Designing a minibinder against a Clathrus columnatus Gag protein

The target is a Gag protein from the fungus Clathrus columnatus, and the sequence used may represent just one domain.

Target sequence: MWIQSMFPRADNNRLKGEQNWLPWAQTMKDLLENISLWKIIMGEEPKPSPKSPEFEIWKAKDSYIRIAYSQCVKQEIIPKLAGLDEKQAWDLMENEFKQSGTGSIVY

The site is mostly helical, bordered by loops, and mixes hydrophobic side chains with charged and polar ones. The binder is a helical minibinder of 64 residues.

Starting sequence: SEEEEIEELLKKLPPKVQKLFKELSKNASPETRKLIVRSYIYRREKEKEYERRERRRRRRRRRR

Here is the predicted structure of the unmutated complex.
Amino acid sequence: MWIQSMFPRADNNRLKGEQNWLPWAQTMKDLLENISLWKIIMGEEPKPSPKSPEFEIWKAKDSYIRIAYSQCVKQEIIPKLAGLDEKQAWDLMENEFKQSGTGSIVY
Amino acid sequence: SEEEEIEELLKKLPPKVQKLFKELSKNASPETRKLIVRSYIYRREKEKEYERRERRRRRRRRRR
């Protein structure tokens, strides 16, 4: 089963930095949309109250996405994501690796 | 087996989370499924440990 290749886990496909941000981010977005988890990252499914019945399921989605990140970035990036939820981690990576004002093509 | 190990780990979780992980990972390898479930359990245990520490700190402050 090629499920292991759903996420860009292969050494050459992992996020390395600015040099492969665009293809990596597009791949991750497509995969997360396919399993209905991209809306959380875009803030369209906001974190519920800890007392809400939806909190446990949201937390499981958050955990899944954060695990996917840890499997799909190079090892040096993993500590930067520590303590961040799935949206904060995405925003950090986007801010760090999406080139702005440098002339790189960005989607 | 890997499948039996994964199922035993899943049984430790609330039913809604069990269902979610099964749906999200139905096409994942056993290695990936185990990683997902173990990591969720680990994080859940860390949160419980933090809550226990906070309760002990509150009791200690009561004496100070």

All structures and binding effects here are computed, and none comes from an experiment. Each step mutates the best design so far, called the parent, and is compared with it. Mutations always refer to the binder.

1. L20M and A28Y decrease predicted affinity. Binder Leu20, in helix 2, rests against target Ile57, Ala60 and Lys61, while Ala28, in the following loop, has no steady partner. Methionine is more flexible than leucine and tyrosine far bulkier than alanine. Either might disturb the fit, but the variant cannot be placed reliably, and the starting design remains the parent.

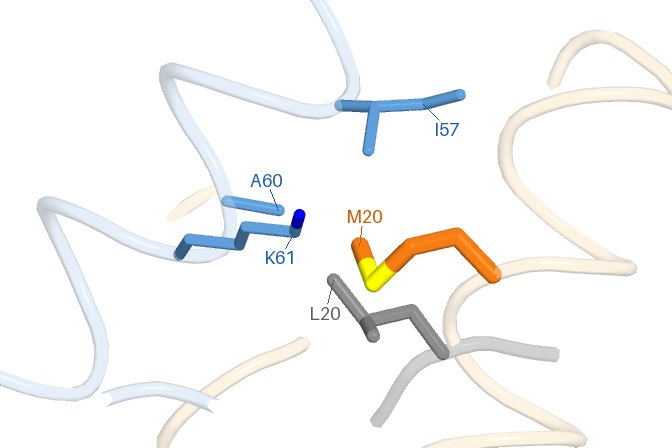
L20M is shown with target Ile57, Ala60 and Lys61, with the old side chain gray, the new one orange and target residues blue, as in every close-up. The close-ups each come from a single predicted structure, whose polar contacts are dashed; a bond that most other predictions lack is treated as absent in the text.

2. With A28F, Y40L and E47M, predicted affinity decreases. Besides putting a ring in the loop, these mutations remove polar groups from binder helix 3: the Tyr40 hydroxyl that hydrogen-bonds to target Glu56, and the Glu47 carboxylate paired with target Lys59. No dependable pose emerges to show which matters, and the parent stays.

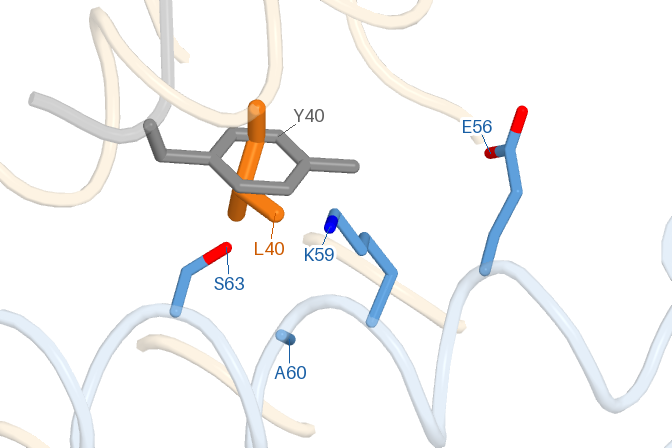
Y40L is shown with target Glu56, Lys59, Ala60 and Ser63.

3. P14M, F21L and S29W together lower predicted affinity. In the parent, loop residue Pro14 touches target Glu56, Phe21 in helix 2 meets target Ala60, and loop residue Ser29 hydrogen-bonds to target Gln4. Losing a rigid proline, an aromatic ring or a small polar group could each be costly. The variant's placement is uncertain, and it is dropped.

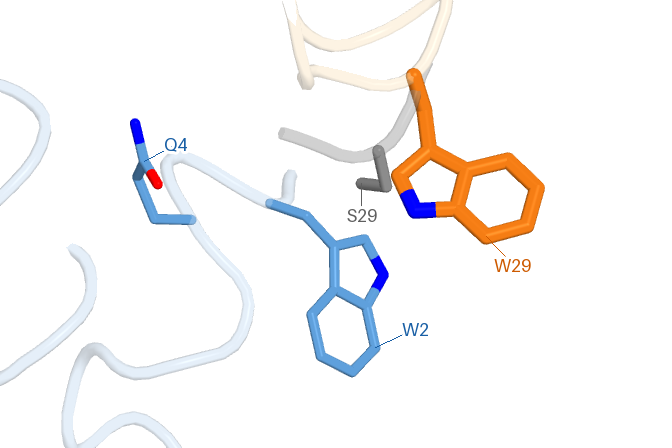
S29W is shown with target Trp2 and Gln4.

4. A28N and I36V increase predicted affinity by a large margin. In the binder's loop, Asn28 forms a hydrogen bond to target Tyr64 that alanine's methyl group could not make. In helix 3, the smaller Val36 preserves isoleucine's contacts with target Tyr64 and Ile67, while binder Pro14 loses touch with target Glu56. The new hydrogen bond is a plausible cause, though neither mutation is tested alone. Both enter the parent.

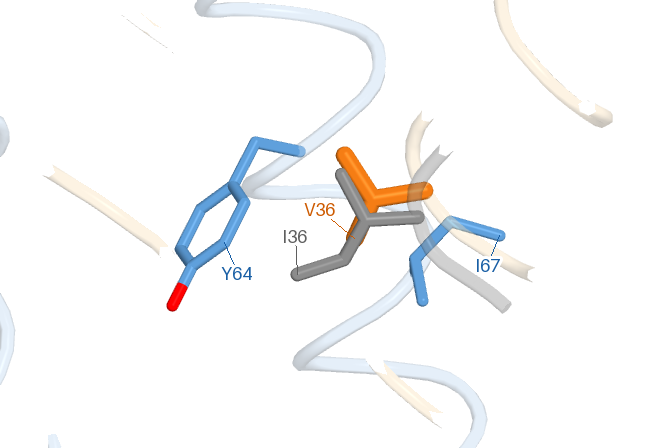
I36V is shown with target Tyr64 and Ile67.

5. F21V and L35W bring a large decrease in predicted affinity. Valine shrinks binder position 21 in helix 2, and tryptophan greatly enlarges position 35 in helix 3, where leucine lies against target Ile67. A cavity at one or crowding at the other is conceivable, but the variant has no trustworthy pose. Neither mutation is kept.

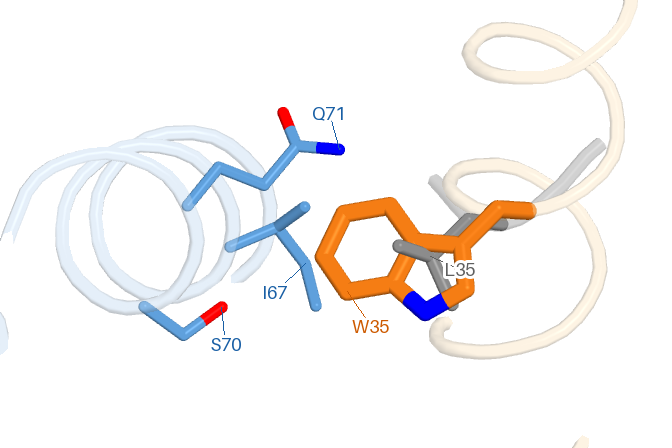
L35W is shown with target Ile67, Ser70 and Gln71, with the variant laid onto the earlier design's pose.

6. After S39D and Y40I, both in helix 3, predicted affinity increases. Binder Ser39 simply touched target Ile67, whereas Asp39 hydrogen-bonds to target Ser63 and forms a salt bridge with target Arg66. Ile40 retains the contact with target Ala60 but gives up tyrosine's wider reach, including its bond to Glu56. Binder Arg43 gains a salt bridge to target Asp62, as binder Val17, Leu20 and Phe21 lose contact with Ala60. Better charge pairing may outweigh these losses, and both mutations are carried forward.

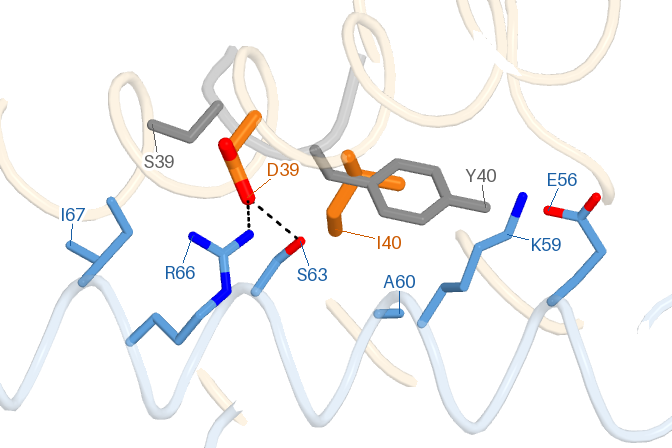
Y40I and S39D are shown with target Glu56, Lys59, Ala60, Ser63, Arg66 and Ile67.

7. Combining S25D, N28I and R43V decreases predicted affinity sharply. Binder Ser25 in helix 2 only grazes target Tyr64, but loop residue Asn28 hydrogen-bonds to it, which isoleucine's side chain cannot do. In helix 3, valine cannot reproduce Arg43's bonds to target Asp62 and Ser63. Without a reliable pose these losses cannot be weighed, and the parent stands.

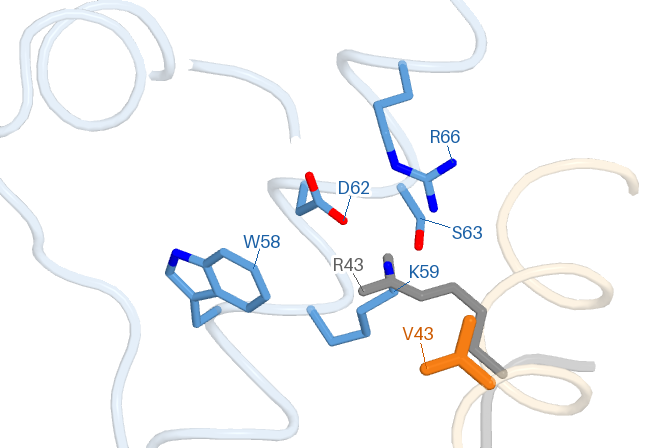
R43V is shown with target Trp58, Lys59, Asp62, Ser63 and Arg66.

8. S25M and N27L also cause a large decrease in predicted affinity. Binder Ser25 in helix 2 brushes target Tyr64, and loop residue Asn27 brushes target Trp2 and Gln4. Such faint contacts do not explain the result, and the variant's position is unresolved. These small polar residues may help shape the binder's turn, and both remain.

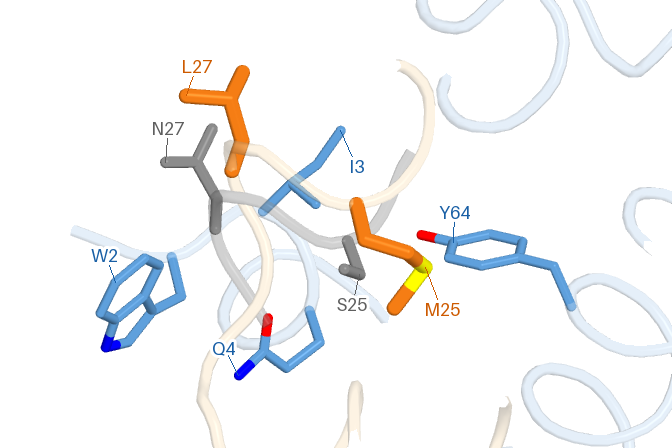
N27L and S25M are shown with target Trp2, Ile3, Gln4 and Tyr64.

9. N27H and E47D leave predicted affinity essentially unchanged. In the loop, His27 settles against target Ile3, where asparagine only skimmed the neighboring residues. In helix 3, Asp47 maintains glutamate's salt bridge with target Lys59 despite its shorter reach. Preserving polarity and charge may explain the tolerance, but the parent is not replaced.

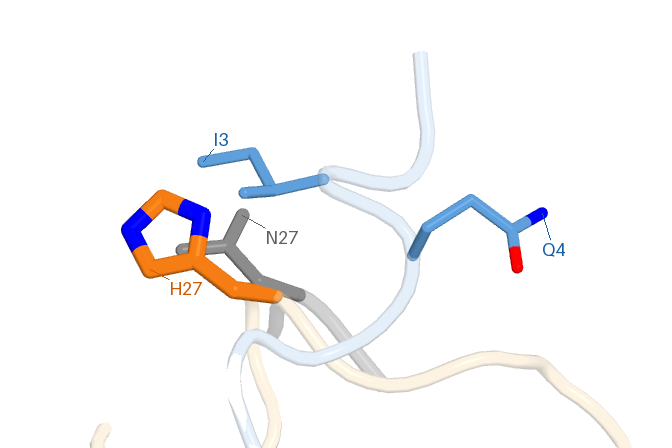
N27H is shown with target Ile3 and Gln4.

10. With S29W and T32D, predicted affinity decreases steeply. Loop residue Trp29 leans on target Gln4, where serine lay near target Arg9. In helix 3, Asp32 trades threonine's hydrogen bond to target Gln71 for a salt bridge with Arg9. Binder Leu24 loses its backbone hydrogen bond to target Tyr64, and binder Arg43 its bond to target Ser63. The new contacts seem to come at the expense of the wider fit, and the pair is discarded.

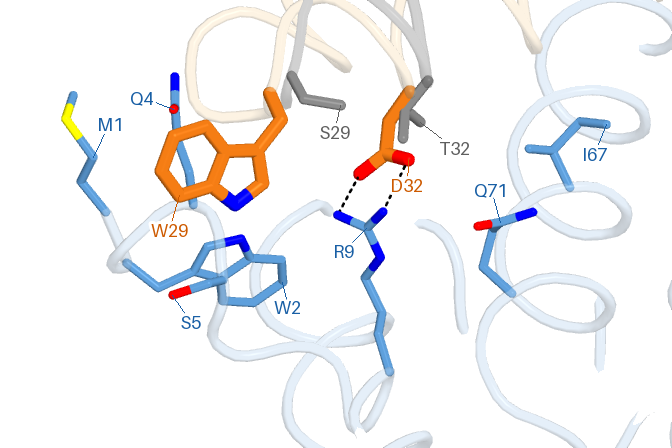
T32D and S29W are shown with target Met1, Trp2, Gln4, Ser5, Arg9, Ile67 and Gln71.

11. K11A, K12Q and I40F decrease predicted affinity. The helix 1 positions have no steady target contact before or after. In helix 3, Phe40 reaches target Lys59 as well as Ala60, and binder Phe21 regains Ala60, but binder Arg43 loses its bonds to target Asp62 and Ser63. The ring may shift how the helix sits, although removing the lysines could also matter. The parent is retained.

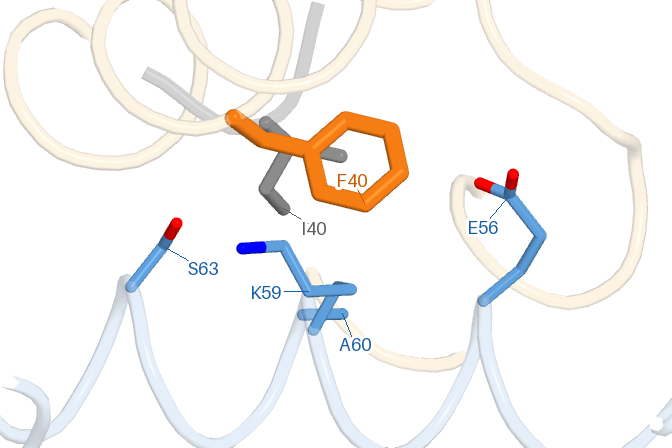
I40F is shown with target Glu56, Lys59, Ala60 and Ser63.

12. K16S and I40K produce a large decrease in predicted affinity. Binder Lys16 in helix 2 only brushes target Ile57. Lys40 puts a positive charge where isoleucine covered target Ala60, close to target Lys59. That chemistry looks unfavorable, but no settled pose supports the inference, and both mutations are dropped.

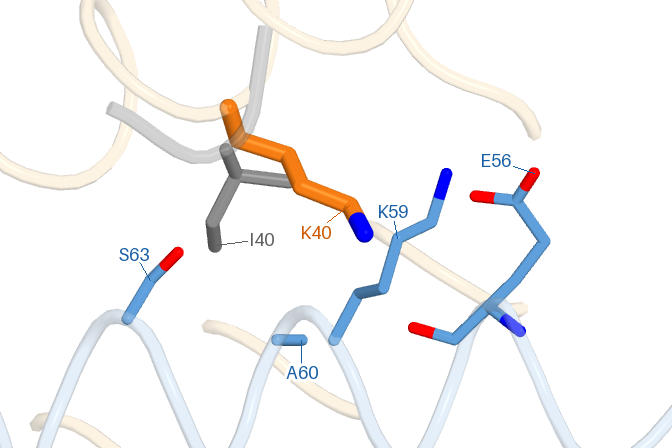
I40K is shown with target Glu56, Lys59, Ala60 and Ser63, with the variant laid onto the earlier design's pose.

13. With V17I, E31D and R43Q, predicted affinity increases. In helix 2, the larger Ile17 extends valine's contact with target Glu56 to Ile57 and Ala60. In helix 3, Asp31 forms a salt bridge with target Arg9, where glutamate had no steady partner. Gln43 gives up arginine's bonds to target Asp62 and Ser63 and makes only faint contact, but it also removes a positive charge beside target Arg66. Added packing and reduced repulsion could both help alongside the new bridge. All three join the parent.

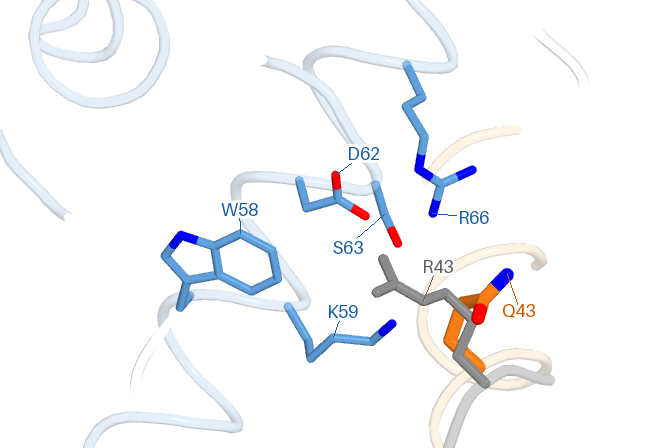
R43Q is shown with target Trp58, Lys59, Asp62, Ser63 and Arg66.

14. R33Q and I40Y, both in helix 3, decrease predicted affinity. Gln33 touches target Trp2, where arginine had no steady contact. Tyr40 recovers its hydrogen bond to target Glu56 and its contact with Lys59, and binder Phe21 returns to target Ala60. However, binder Asp31 loses target Arg9 and binder Glu47 loses target Phe55. Local gains apparently fail to offset distant losses, and the parent stays.

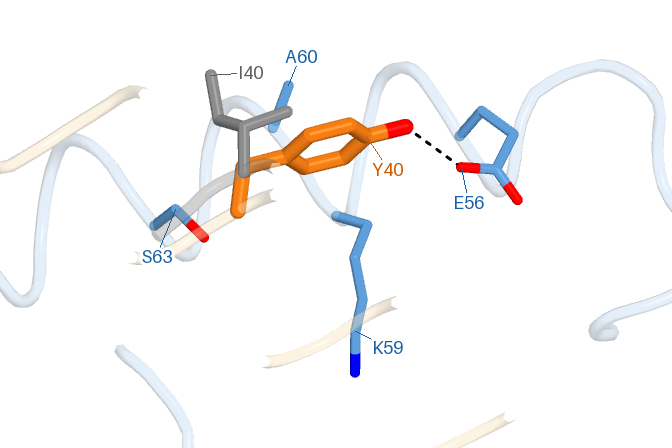
I40Y is shown with target Glu56, Lys59, Ala60 and Ser63.

15. Predicted affinity decreases with K11A, P30L and I40Y. Binder positions 11 in helix 1 and 30 in helix 3 make no steady target contact either way. Tyr40 again bonds to target Glu56, binder Phe21 again meets target Ala60, and binder Asp31 again loses target Arg9. The repeated pattern with different companions suggests that the ring alters the binder's seating. Ile40 is kept, as is the rest of the parent.

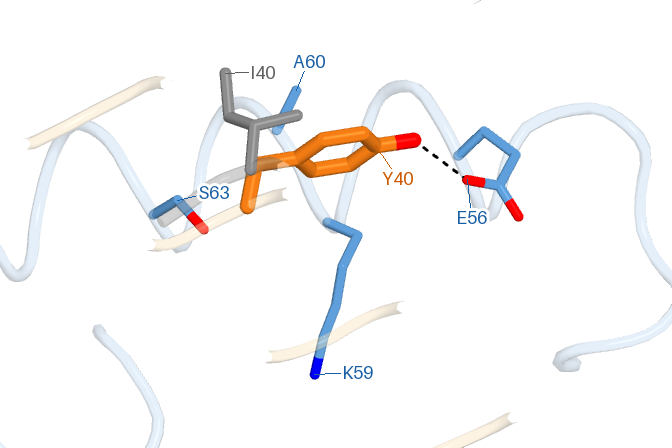
I40Y is shown with target Glu56, Lys59, Ala60 and Ser63.

16. K16F and D39Y decrease predicted affinity greatly. Binder Lys16 in helix 2 now lies along target Ile57, and Asp39 in helix 3 bonds to target Ser63 and Arg66. Tyrosine adds bulk and cannot form that salt bridge, a likely cost. The variant cannot be positioned with confidence, so Phe16 may share responsibility, and neither is adopted.

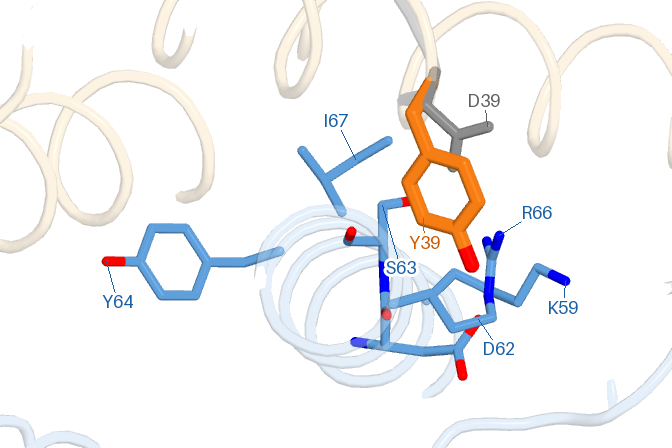
D39Y is shown with target Lys59, Asp62, Ser63, Tyr64, Arg66 and Ile67, with the variant laid onto the earlier design's pose.

17. I40V and R44H, both in helix 3, give a large decrease in predicted affinity. Val40 still meets target Ala60, though with less hydrophobic surface than isoleucine. His44 touches target Glu56 but loses arginine's salt bridge to it, as expected of a shorter, mostly neutral side chain. That is the clearest contact change, and the pair is rejected.

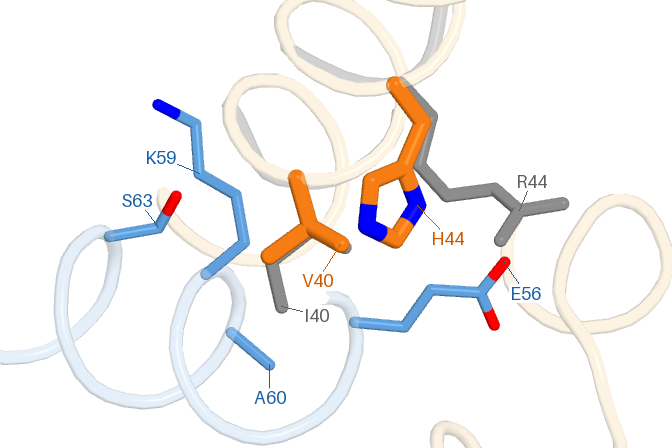
I40V and R44H are shown with target Glu56, Lys59, Ala60 and Ser63.

18. L35A and V36T lead to a large decrease in predicted affinity. In helix 3, binder Leu35 covers target Ile67, and Val36 meets both Ile67 and Tyr64. Alanine removes most of one side chain and threonine puts a hydroxyl on the other, probably weakening this hydrophobic patch. The resulting pose is unreliable, and the parent stands.

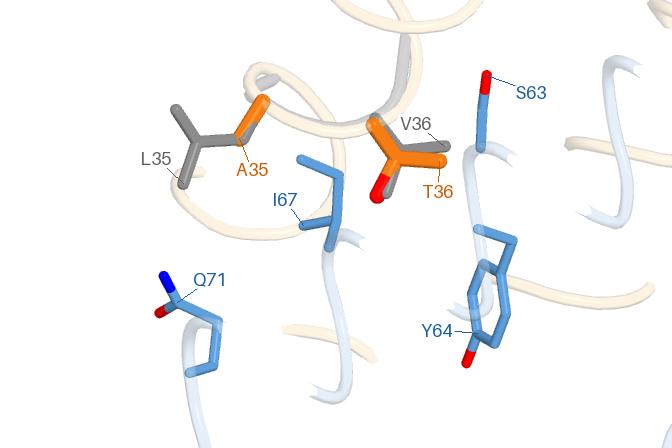
V36T and L35A are shown with target Ser63, Tyr64, Ile67 and Gln71, with the variant laid onto the earlier design's pose.

19. With L35T and R44H, both in helix 3, predicted affinity decreases substantially. Thr35 still touches target Ile67 but is smaller and more polar than leucine. His44 hardly reaches target Glu56, so the salt bridge is gone. Binder Leu24 also loses target Ile35, and binder Asp31 loses target Arg9. Either mutation could loosen the interface, and neither is kept.

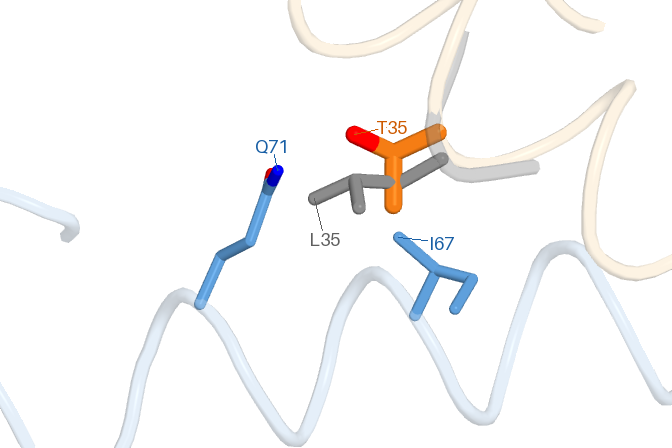
L35T is shown with target Ile67 and Gln71.

The best design is the one from step 13, carrying V17I, A28N, E31D, I36V, S39D, Y40I and R43Q. Its predicted affinity is far higher than the starting design's, and its interface is modelled with confidence.

Final sequence: SEEEEIEELLKKLPPKIQKLFKELSKNNSPDTRKLVVRDIIYQREKEKEYERRERRRRRRRRRR

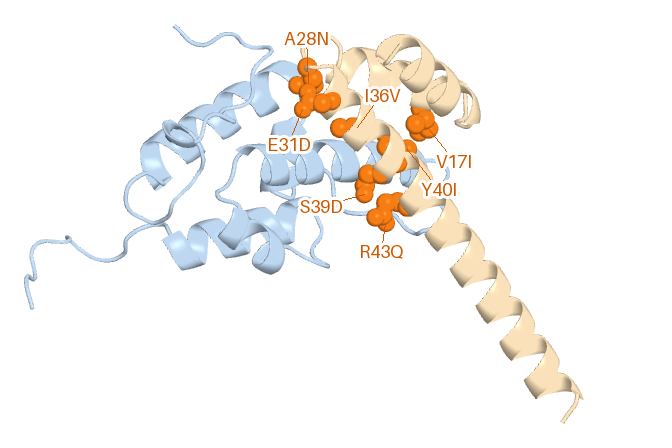
The final complex is shown with the target pale blue, the binder pale orange and side chains that differ from the start as orange spheres.

The predictions favor a binder that covers the target's hydrophobic surface with medium-sized aliphatic side chains. Binder Ile17 and Leu20 meet target Ile57, Ile17 and Ile40 meet Ala60, and Leu35 and Val36 cover Ile67. Binder Leu24 lies against target Ile35, Leu37 and Tyr64, with a backbone hydrogen bond to the tyrosine.

Around this core, the predictions favor matched polar partners: binder Asn28 for target Tyr64, Asp39 for Ser63 and Arg66, and Arg44 for Glu56. Target Arg9 takes a salt bridge from binder Asp31 and hydrogen bonds from Ser29 and Thr32. Binder position 43 can be a neutral glutamine, and position 47 appears to accept either acidic residue.

They disfavor designs with aromatic or aliphatic bulk at binder position 28, tryptophan at 29, a much larger, smaller or polar residue at 35, an aromatic ring or lysine at 40, or loss of the charge at 39 or 44. Because every mutation comes with others, these preferences are inferences from combinations. They suggest judging each new contact by what happens across the rest of the interface.